Researcher: The target is a bacterial ferredoxin: MNNQKPSEPDVELADCIECGVCADLCPDVFEMTDAGYVRVIPQPVYPKDCVDEAIKHCPADCIRWNPQAPAGDES

The starting antibody Fv, numbered sequentially along each chain, is: VH: QVQLVESGGGVVQPGRSLRLSCAASGFTISSYQMHWVRQTPDRGLEWVAIIRKTGGLKFYADSVKGRFTISRDNYKNTLYLQMNSLRAEDTAVYFCARLVIKKRLGVDEDYWGQGTLVTVSS VL: DIQMTQSPSTLSASVGDRVTITCRASQSVRNIVAWYQQKPGKAPKLLIYKASNLETGVPSRFSGSGSGTEFTLTISGLQPDDFVTYYCLQELYIYTFGQGTKVEIK

Computed backbone of the complex, before any changes:
């Protein structure tokens, strides 16, 4: 059946242009830090609809679902 | 060296179809957002379509939505624009382009093909 | 689609003049606007990115400003090679070019 963990969003910060669109579209998941970069807020379950909108509208195309990422992406 | 070479332009009647190709070399086409942009002397530059690197999502200008389809063949490293139901206002030079939204410390540059002329006339 | 209204369409000026080209977006595009120069028969060349940042190798007589919906390109002290066409481009919501401004010798 499905052998993957629930997906979590991942932002490729090297590609991010720091525009803030993802944080506006999905503020429970993405935030702009004081340093200006995007942070993924850890969630027990990520809302698919708003994350998909953030992925769709990212100008730099730097956000993806990561089905292989460990739970609690806090390194 | 990055190169983009368009082909497939020509003269067609309104309502007909045409397929443009863009052969890419010097980079892997699926690793970048790829664009079609067109230009006429009186309207200037007009963005036409993008295919995203992630998931291959596609977006179109309103003027071509429903008539044009952007696609790529990763094995041939080639970008395509299928243009259906062509109109006189689609007459333009069509450029294939690898465009990047520039940021501080970014090393990627824009690359443009030479363009291919599409003329839609009776 | 977002509209980018660029003005003027044509600008007559002399060498040494200071000129300003304006773009207005139909909704906020934050600061994700670029300015391009295009010489006849050539691909567009990036001048300004993210509204106000000068691209490497571009002369300092070019400058950009603005955010939200209003953006300007200023050329201080026009040179002979500057009498070409300029485009603004919003890059936040896909891409929209302005209509272009042809700078001509008065």
């Amino acid at each position: 059946m499905n052998n993957q963990k629930p997906s979590e969003p991942d932002v490729e910060l090297a590609d991010c242009i720091e525009c803030g669109v993802c944080a506006d579209l999905c503020p429970d998941v993405f935030e702009m830090t004081d340093a200006g970069y995007v942070r993924v807020i850890p969630q027990p379950v990520y809302p698919k609809d708003c994350v998909d909108e953030a992925i769709k509208h990212c100008p730099a195309d730097c956000i993806r679902w990561n089905p292989q990422a460990p739970a609690g992406d806090e390194s | 060296q990055v190169q983009l070479v368009e082909s497939g332009g020509g003269v067609v009647q309104p309502g007909r179809s045409l397929r443009l190709s863009c052969a890419a070399s010097g980079f892997t086409i699926s690793s970048y957002q790829m664009h079609w942009v067109r230009q006429t002397p009186d309207r200037g530059l007009e963005w036409v379509a993008i295919i995203r690197k992630t998931g291959g999502l596609k977006f179109y200008a309103d003027s071509v939505k429903g008539r044009f389809t952007i696609s790529r063949d990763n094995y041939k490293n080639t970008l395509y624009l299928q243009m259906n139901s062509l109109r006189a206002e689609d007459t333009a030079v069509y450029f294939c382009a690898r465009l990047v939204i520039k940021k501080r410390l970014g090393v990627d540059e824009d690359y443009w093909g030479q363009g291919t002329l599409v003329t839609v006339s009776s | 689609d977002i509209q980018m209204t660029q003005s003027p369409s044509t600008l007559s000026a002399s060498v040494g003049d200071r000129v300003t080209i304006t773009c207005r977006a139909s909704q906020s595009v934050r600061n994700i606007v670029a300015w391009y120069q295009q010489k006849p028969g050539k691909a567009p060349k990036l001048l300004i990115y993210k509204a106000s940042n000068l691209e490497t190798g571009v002369p300092s007589r070019f400058s950009g400003s603005g955010s939200g919906t209003e953006f300007t390109l200023t050329i201080s002290g026009l040179q002979p090679d500057d009498f070409v066409t300029y485009y603004c481009l919003q890059e936040l919501y896909i891409y929209t070019f302005g209509q272009g401004t042809k700078v001509e010798i008065k």

Modeller: Every structure and change in binding here is a computed prediction, not a measurement.

Researcher: With H: and L: marking the binder's heavy and light chains, and target residues unprefixed, can H:R52Y out-bind the start, our reference?

Modeller: No, it is predicted to fall far short. H:Arg52 in CDR-H2 hydrogen-bonds to the backbone of target Lys56, Cys58 and Pro59 and rests against Asp61. The tyrosine design has no reliable pose, probably because a hydroxyl cannot replace arginine's spread of hydrogen-bond donors.

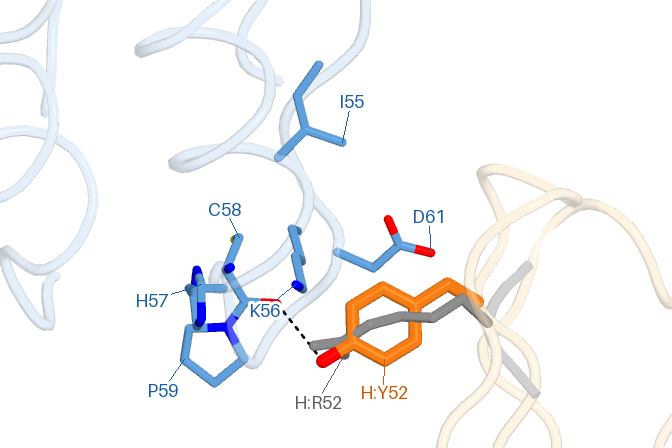
H:R52Y, with the old side chain gray, the new one orange, and target residues including Lys56, Cys58 and Pro59 blue. These views use one predicted model apiece and draw its polar contacts as dashes; the text follows the consensus of the predictions, so the two can differ.

Researcher: Which direction does binding move with H:K53G + L:I32T?

Modeller: Sharply downward, in the prediction. H:Lys53 forms a salt bridge with Asp15 and lies against Asp61, while L:Ile32 in CDR-L1 covers Ile17 and Cys19. The mutations remove both a complementary charge and some hydrophobic surface. The resulting pose is uncertain, and either loss could be responsible.

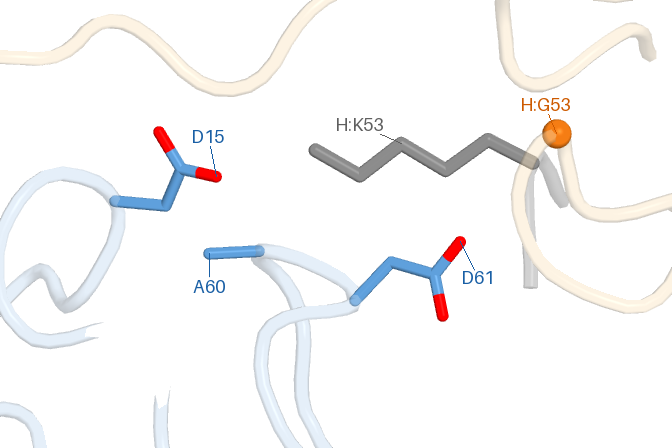
H:K53G beside target Asp15, Ala60 and Asp61.

Researcher: Does H:T54F + L:R30F give the target a stronger partner?

Modeller: No, a much weaker one is predicted. H:Thr54 hydrogen-bonds to Asp61 through backbone and side chain, whereas phenylalanine there finds no lasting contact. L:Arg30 forms a salt bridge with Asp24 and bonds to the backbone of Cys19 and Gly20; its replacement only leans on Val21 and Asp24. Both sites give up polar bonds.

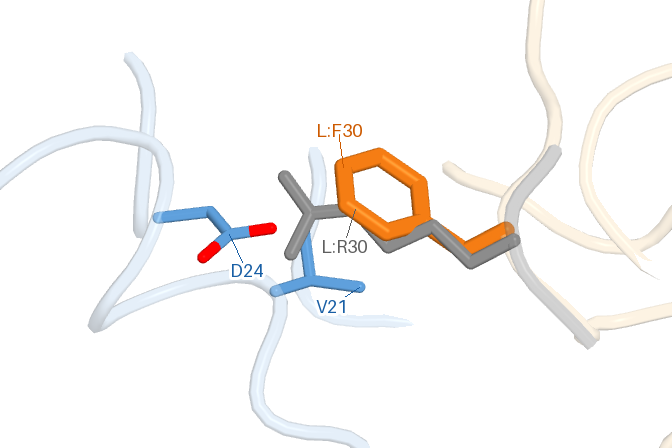
L:R30F near target Val21 and Asp24, with the old binder laid onto the new pose.

Researcher: Does H:R52Y + L:R30Y reduce binding?

Modeller: Yes, it greatly reduces predicted binding. Both arginines donate hydrogen bonds to the target's backbone, and with tyrosines no dependable complex emerges. H:R52Y is already very damaging alone, so this says little about L:Tyr30.

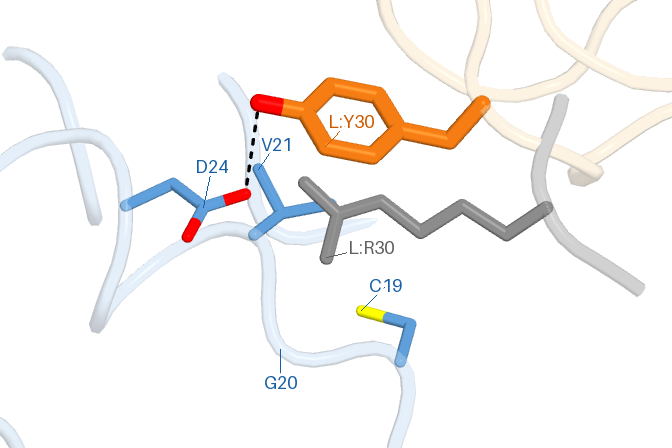
L:R30Y with target Cys19, Gly20, Val21 and Asp24.

Researcher: Can H:T54K + H:K103Y + L:R30G + L:I32M out-bind the reference?

Modeller: No, its modelled binding falls far short. The mutations alter the contacts with Asp61, Asp24 and Ile17, and replace H:Lys103 in CDR-H3, which bonds to the backbone of Ala14 and Cys16. The binder cannot be placed with confidence, and no single mutation can be blamed.

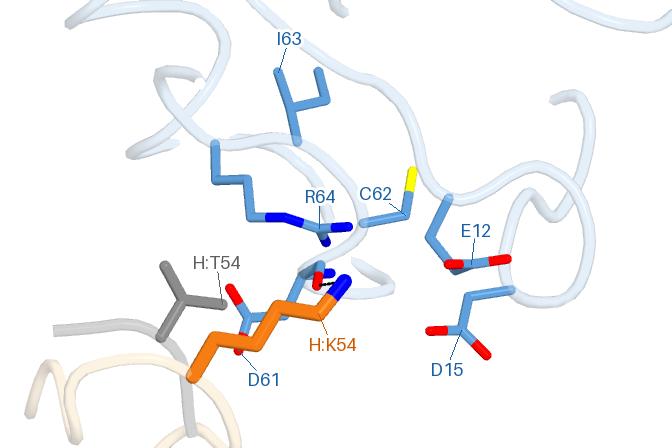
H:T54K among target residues including Asp15, Asp61 and Arg64.

Researcher: Which way does binding go with L:L92E?

Modeller: Steeply downward, as computed. L:Leu92 in CDR-L3 sits against Cys19 and Val21. There is no trustworthy pose for the glutamate design, but burying a charge on that nonpolar patch of an acidic target is likely to be costly.

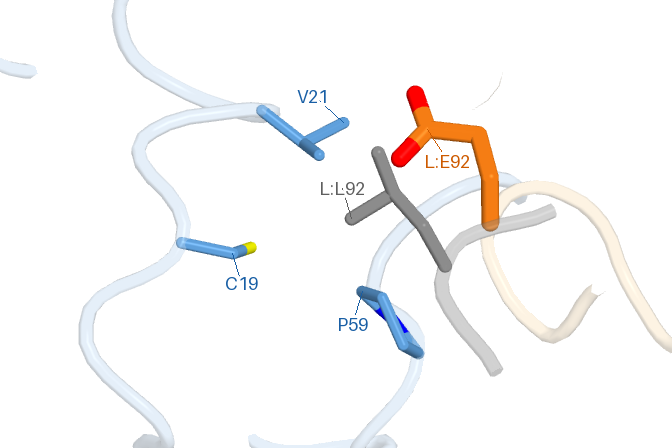
L:L92E beside target Cys19, Val21 and Pro59.

Researcher: Would H:T54I + H:K103R + L:R30H + L:E91F make a stronger partner?

Modeller: No, a weaker one is expected. The pose shifts, with H:Arg103 forming a salt bridge to Asp15, L:His30 hydrogen-bonding to Asp24, and L:Phe91 resting on Pro59, which the glutamate only grazed. However, H:Ile54 loses the bonds to Asp61, and the backbone bonds made by L:Arg30 disappear. The gains apparently do not cover the losses.

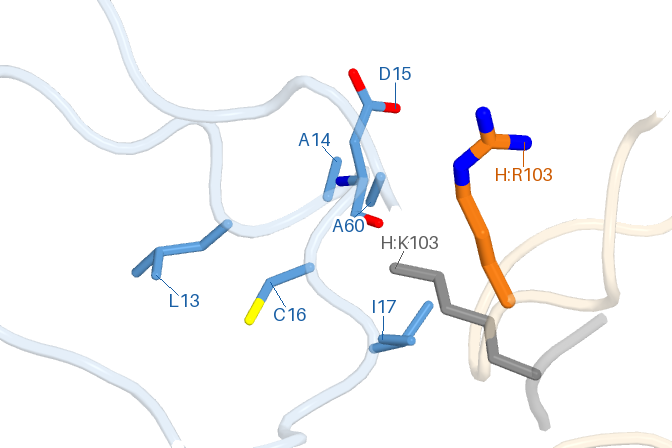
H:K103R near target Ala14, Asp15, Cys16 and Ile17.

Researcher: Does L:L92F reduce binding?

Modeller: Yes, predicted binding drops a long way. Phenylalanine keeps the position hydrophobic, yet no convincing pose results. Taken with the glutamate design, this suggests that the spot beside Cys19 and Val21 needs leucine's size and shape as well as its nonpolar character.

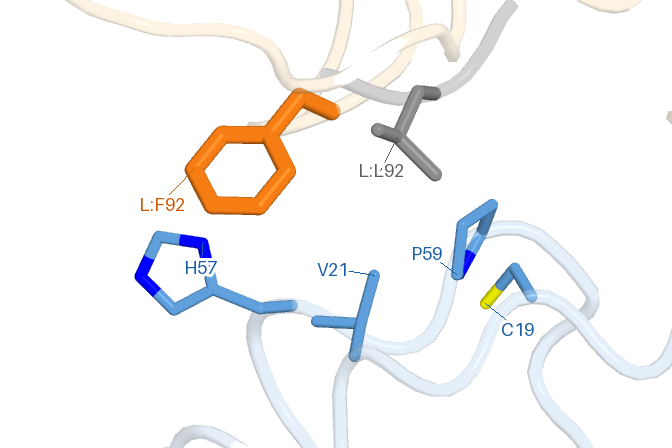
L:L92F with target Cys19, Val21, His57 and Pro59.

Researcher: Can H:Q33K + H:T54N + L:R30M + L:L92I out-bind the reference?

Modeller: No, it falls far short in the prediction. H:Gln33 in CDR-H1 bonds to the Pro59 backbone and touches Asp61, and the other mutations alter contacts with Asp61, Asp24 and Val21. The new arrangement is too uncertain to show which change matters.

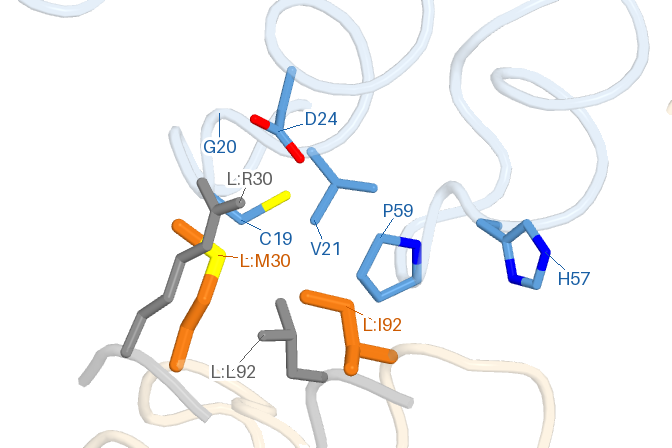
L:R30M + L:L92I near target Cys19, Val21, Asp24 and Pro59.

Researcher: Which direction does binding move with L:R30F alone?

Modeller: Downward, as modelled. The ring lies on Val21 and Asp24 without arginine's salt bridge or backbone bonds. L:Ile32 trades Ile17 for Pro59, and L:Leu92 leaves Cys19. The drop is smaller than with H:T54F + L:R30F, implying that H:T54F adds its own cost in that pair.

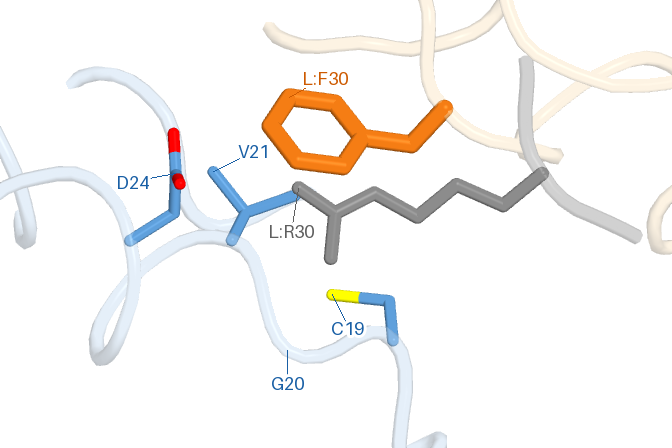
L:R30F beside target Cys19, Gly20, Val21 and Asp24.

Researcher: Does L:Y93T give the target a stronger partner?

Modeller: Yes, a stronger one is predicted, and it becomes the reference. Neither tyrosine nor threonine at this CDR-L3 position holds a steady contact with the target here, so the contacts do not explain the gain.

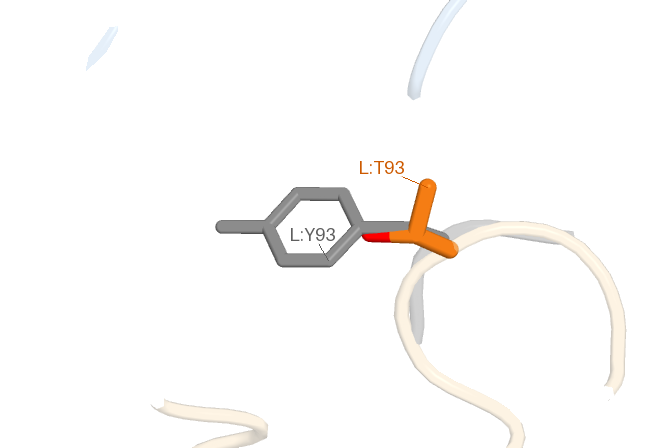
L:Y93T, with no target residue close enough to be drawn.

Researcher: With L:Thr93 carried forward, does L:R30Y reduce binding?

Modeller: Yes, it reduces computed binding. Tyrosine rests on Val21 and hydrogen-bonds to Asp24, but gives up the salt bridge and the bonds to Cys19 and Gly20. L:Thr93 now reaches His57, while H:Lys103 loses its bond to Cys16. In this setting, tyrosine seems an incomplete substitute for arginine.

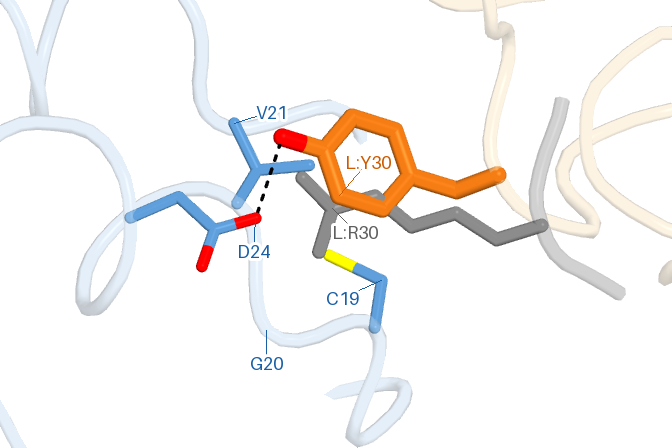
L:R30Y near target Cys19, Gly20, Val21 and Asp24.

Researcher: Can H:L57K + L:R30Y out-bind the reference?

Modeller: No, it is expected to fall far short. L:Tyr30 makes the same contacts as in the previous design, so the deeper drop points to H:L57K. The CDR-H2 leucine only brushes target Lys56, and its replacement has no stable contact. Repulsion between the lysines is one possible reason.

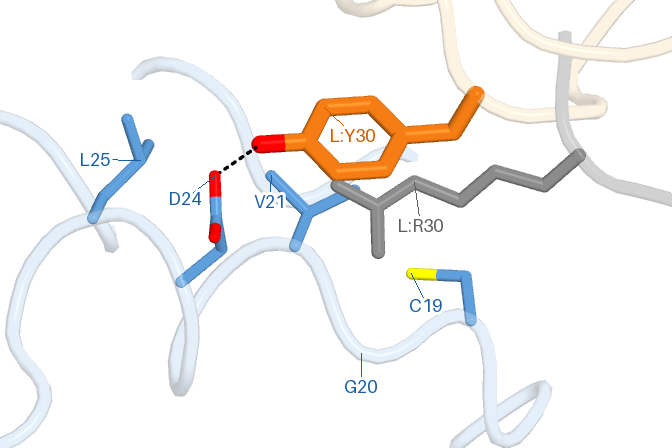
L:R30Y with target residues including Val21, Asp24 and Leu25.

Researcher: Where does binding move with L:R30W?

Modeller: Far downward, by prediction. Tryptophan spreads over Val21, Asp24 and Leu25 and hydrogen-bonds to Asp24. Yet arginine's backbone bonds are gone, H:Lys103 lets go of Cys16, L:Ile32 of Ile17, and L:Leu92 of Cys19. The larger ring's extra reach apparently does not compensate.

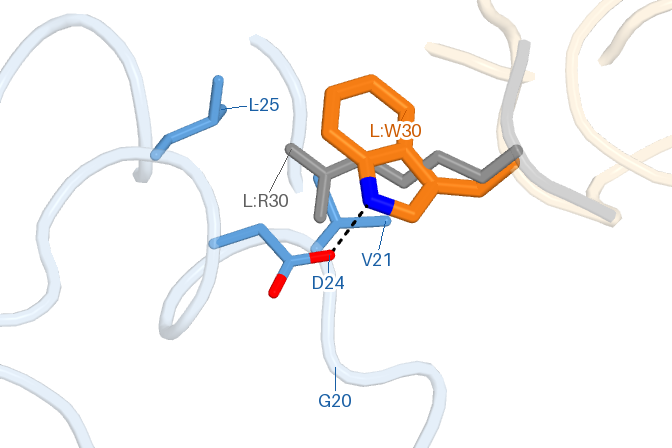
L:R30W near target Val21, Asp24 and Leu25, with the old binder laid onto the new pose.

Researcher: Is H:K103P + L:R30Y a stronger partner than the reference?

Modeller: Yes, it is predicted to be stronger, and both mutations join the reference. H:Pro103 lies against Ala14 and Asp15 in place of lysine's backbone bonds, and L:Tyr30 again bonds to Asp24. Neighbouring H:Arg104 gains a salt bridge with Glu18 and touches Tyr37, while H:Arg52 gains a salt bridge with Asp61.

Because L:R30Y alone loses ground, the proline makes the difference in this background, perhaps by restricting CDR-H3 to a useful shape. Whether it would help alongside L:Arg30 is unknown.

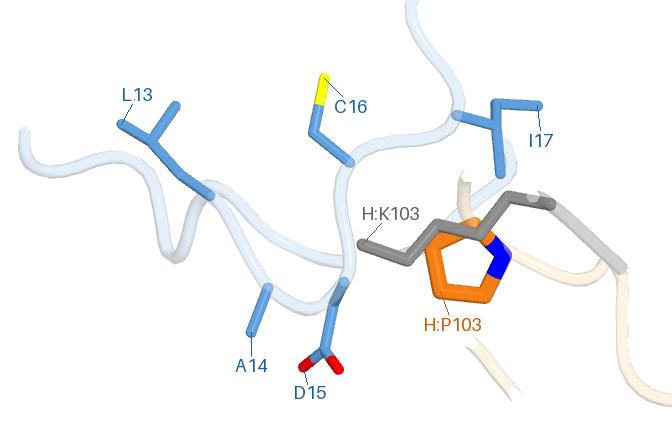
H:K103P beside target Leu13 through Ile17.

Researcher: Does H:G55Q + L:N31M + L:I32V + L:K50V reduce binding?

Modeller: No, it increases modelled binding, making this the new reference. L:Met31 settles against Cys19, which asparagine hardly reached, while the smaller L:Val32 leaves Cys19 and keeps Pro59. L:Val50 in CDR-L2 touches Ile17 as lysine did, without the charge, and H:Gln55 just skims Trp65.

Elsewhere, H:Arg52 gains a bond to the Ile55 backbone, H:Thr54 a bond to Asp61, and H:Ile101 a contact with Ala60, though H:Arg104 loses Glu18 and Tyr37. A better nonpolar match around Ile17 and Cys19 is plausible, but the credit belongs to the set.

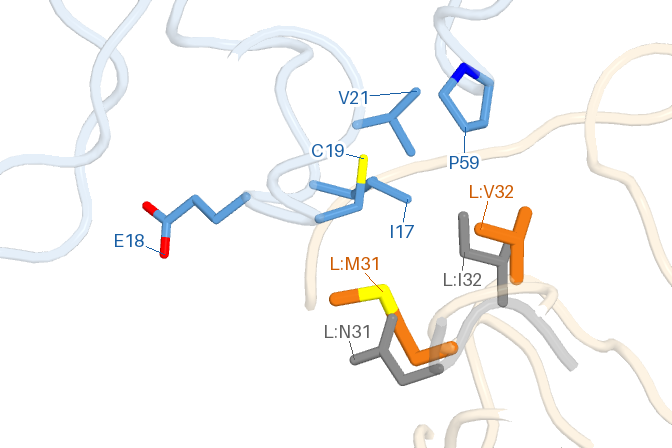
L:I32V + L:N31M near target Ile17, Cys19, Val21 and Pro59.

Researcher: Can H:P103K + L:M31N + L:V32L + L:T93Y out-bind that reference?

Modeller: No, its predicted binding falls far short. H:Lys103 forms a salt bridge with Glu18, and L:Leu32 stays on Pro59. However, L:Asn31 scarcely reaches Cys19, and L:Tyr93 lacks the hydrogen bond to His57 that threonine makes in the reference. Undoing earlier mutations probably contributes, though their effects cannot be separated.

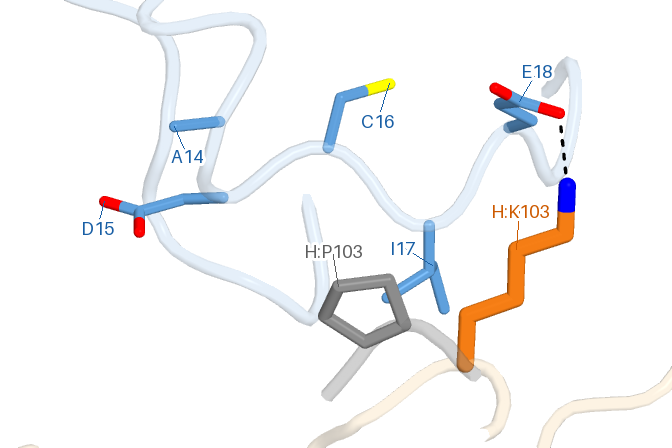
H:P103K with target Asp15, Ile17 and Glu18.

Researcher: Which direction does binding move with H:I101V?

Modeller: Nowhere; the prediction stays about flat, and the reference keeps isoleucine. Valine at this CDR-H3 position touches the same Ile17, Pro59 and Ala60, so a slightly smaller branched side chain seems sufficient. H:Pro103 picks up Ile17, while H:Gln33 loses its bond to Pro59.

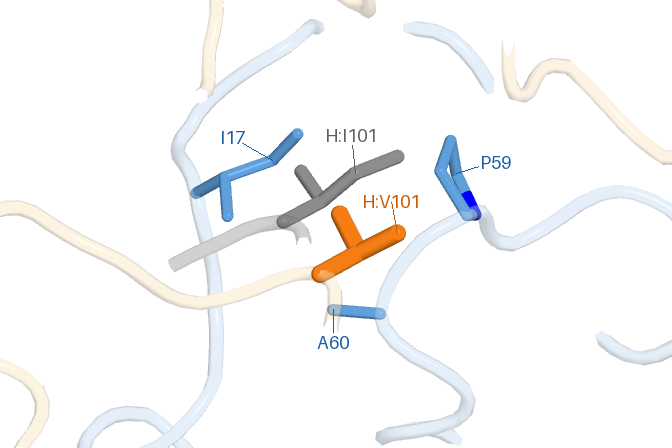
H:I101V beside target Ile17, Pro59 and Ala60.

Researcher: Which design is best overall?

Modeller: The one carrying H:G55Q + H:K103P + L:R30Y + L:N31M + L:I32V + L:K50V + L:Y93T. It is predicted to bind far better than the start, with a confidently modelled interface. Its sequence is: VH: QVQLVESGGGVVQPGRSLRLSCAASGFTISSYQMHWVRQTPDRGLEWVAIIRKTQGLKFYADSVKGRFTISRDNYKNTLYLQMNSLRAEDTAVYFCARLVIKPRLGVDEDYWGQGTLVTVSS VL: DIQMTQSPSTLSASVGDRVTITCRASQSVYMVVAWYQQKPGKAPKLLIYVASNLETGVPSRFSGSGSGTEFTLTISGLQPDDFVTYYCLQELTIYTFGQGTKVEIK

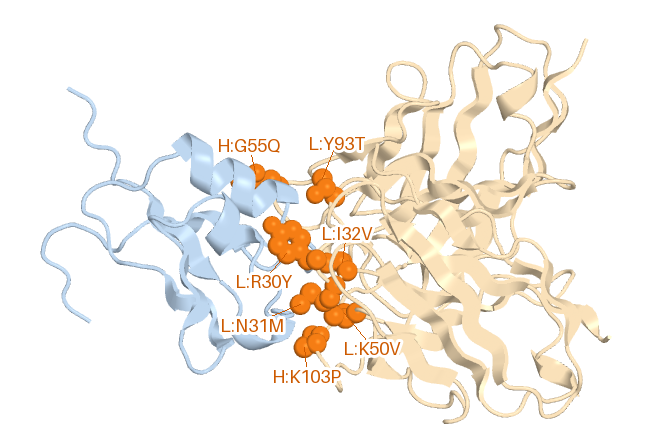
The whole final complex, with the target pale blue, the binder pale orange, and side chains that differ from the start as orange spheres.

Researcher: What does this target want from a binder?

Modeller: The predictions favor a polar CDR-H2 gathered around Asp61. That means H:Arg52 bonding to the backbone of Ile55, Lys56 and Cys58, H:Lys53 pairing with Asp15, and the small H:Thr54 bonding to Asp61, supported by H:Gln33 at Pro59 and H:Phe59 against Lys56.

Over Ile17, Cys19 and Pro59, they favor modest nonpolar side chains: isoleucine or valine at H:101, and L:Met31, L:Val32 and L:Val50 as a group. They also prefer leucine at L:92 and threonine at L:93. Facing Val21 and Asp24, L:30 does well as arginine, or as tyrosine when accompanied by H:Pro103.

They argue against tyrosine at H:52, phenylalanine at H:54, lysine at H:57, glutamate or phenylalanine at L:92, and an aromatic residue introduced alone at L:30.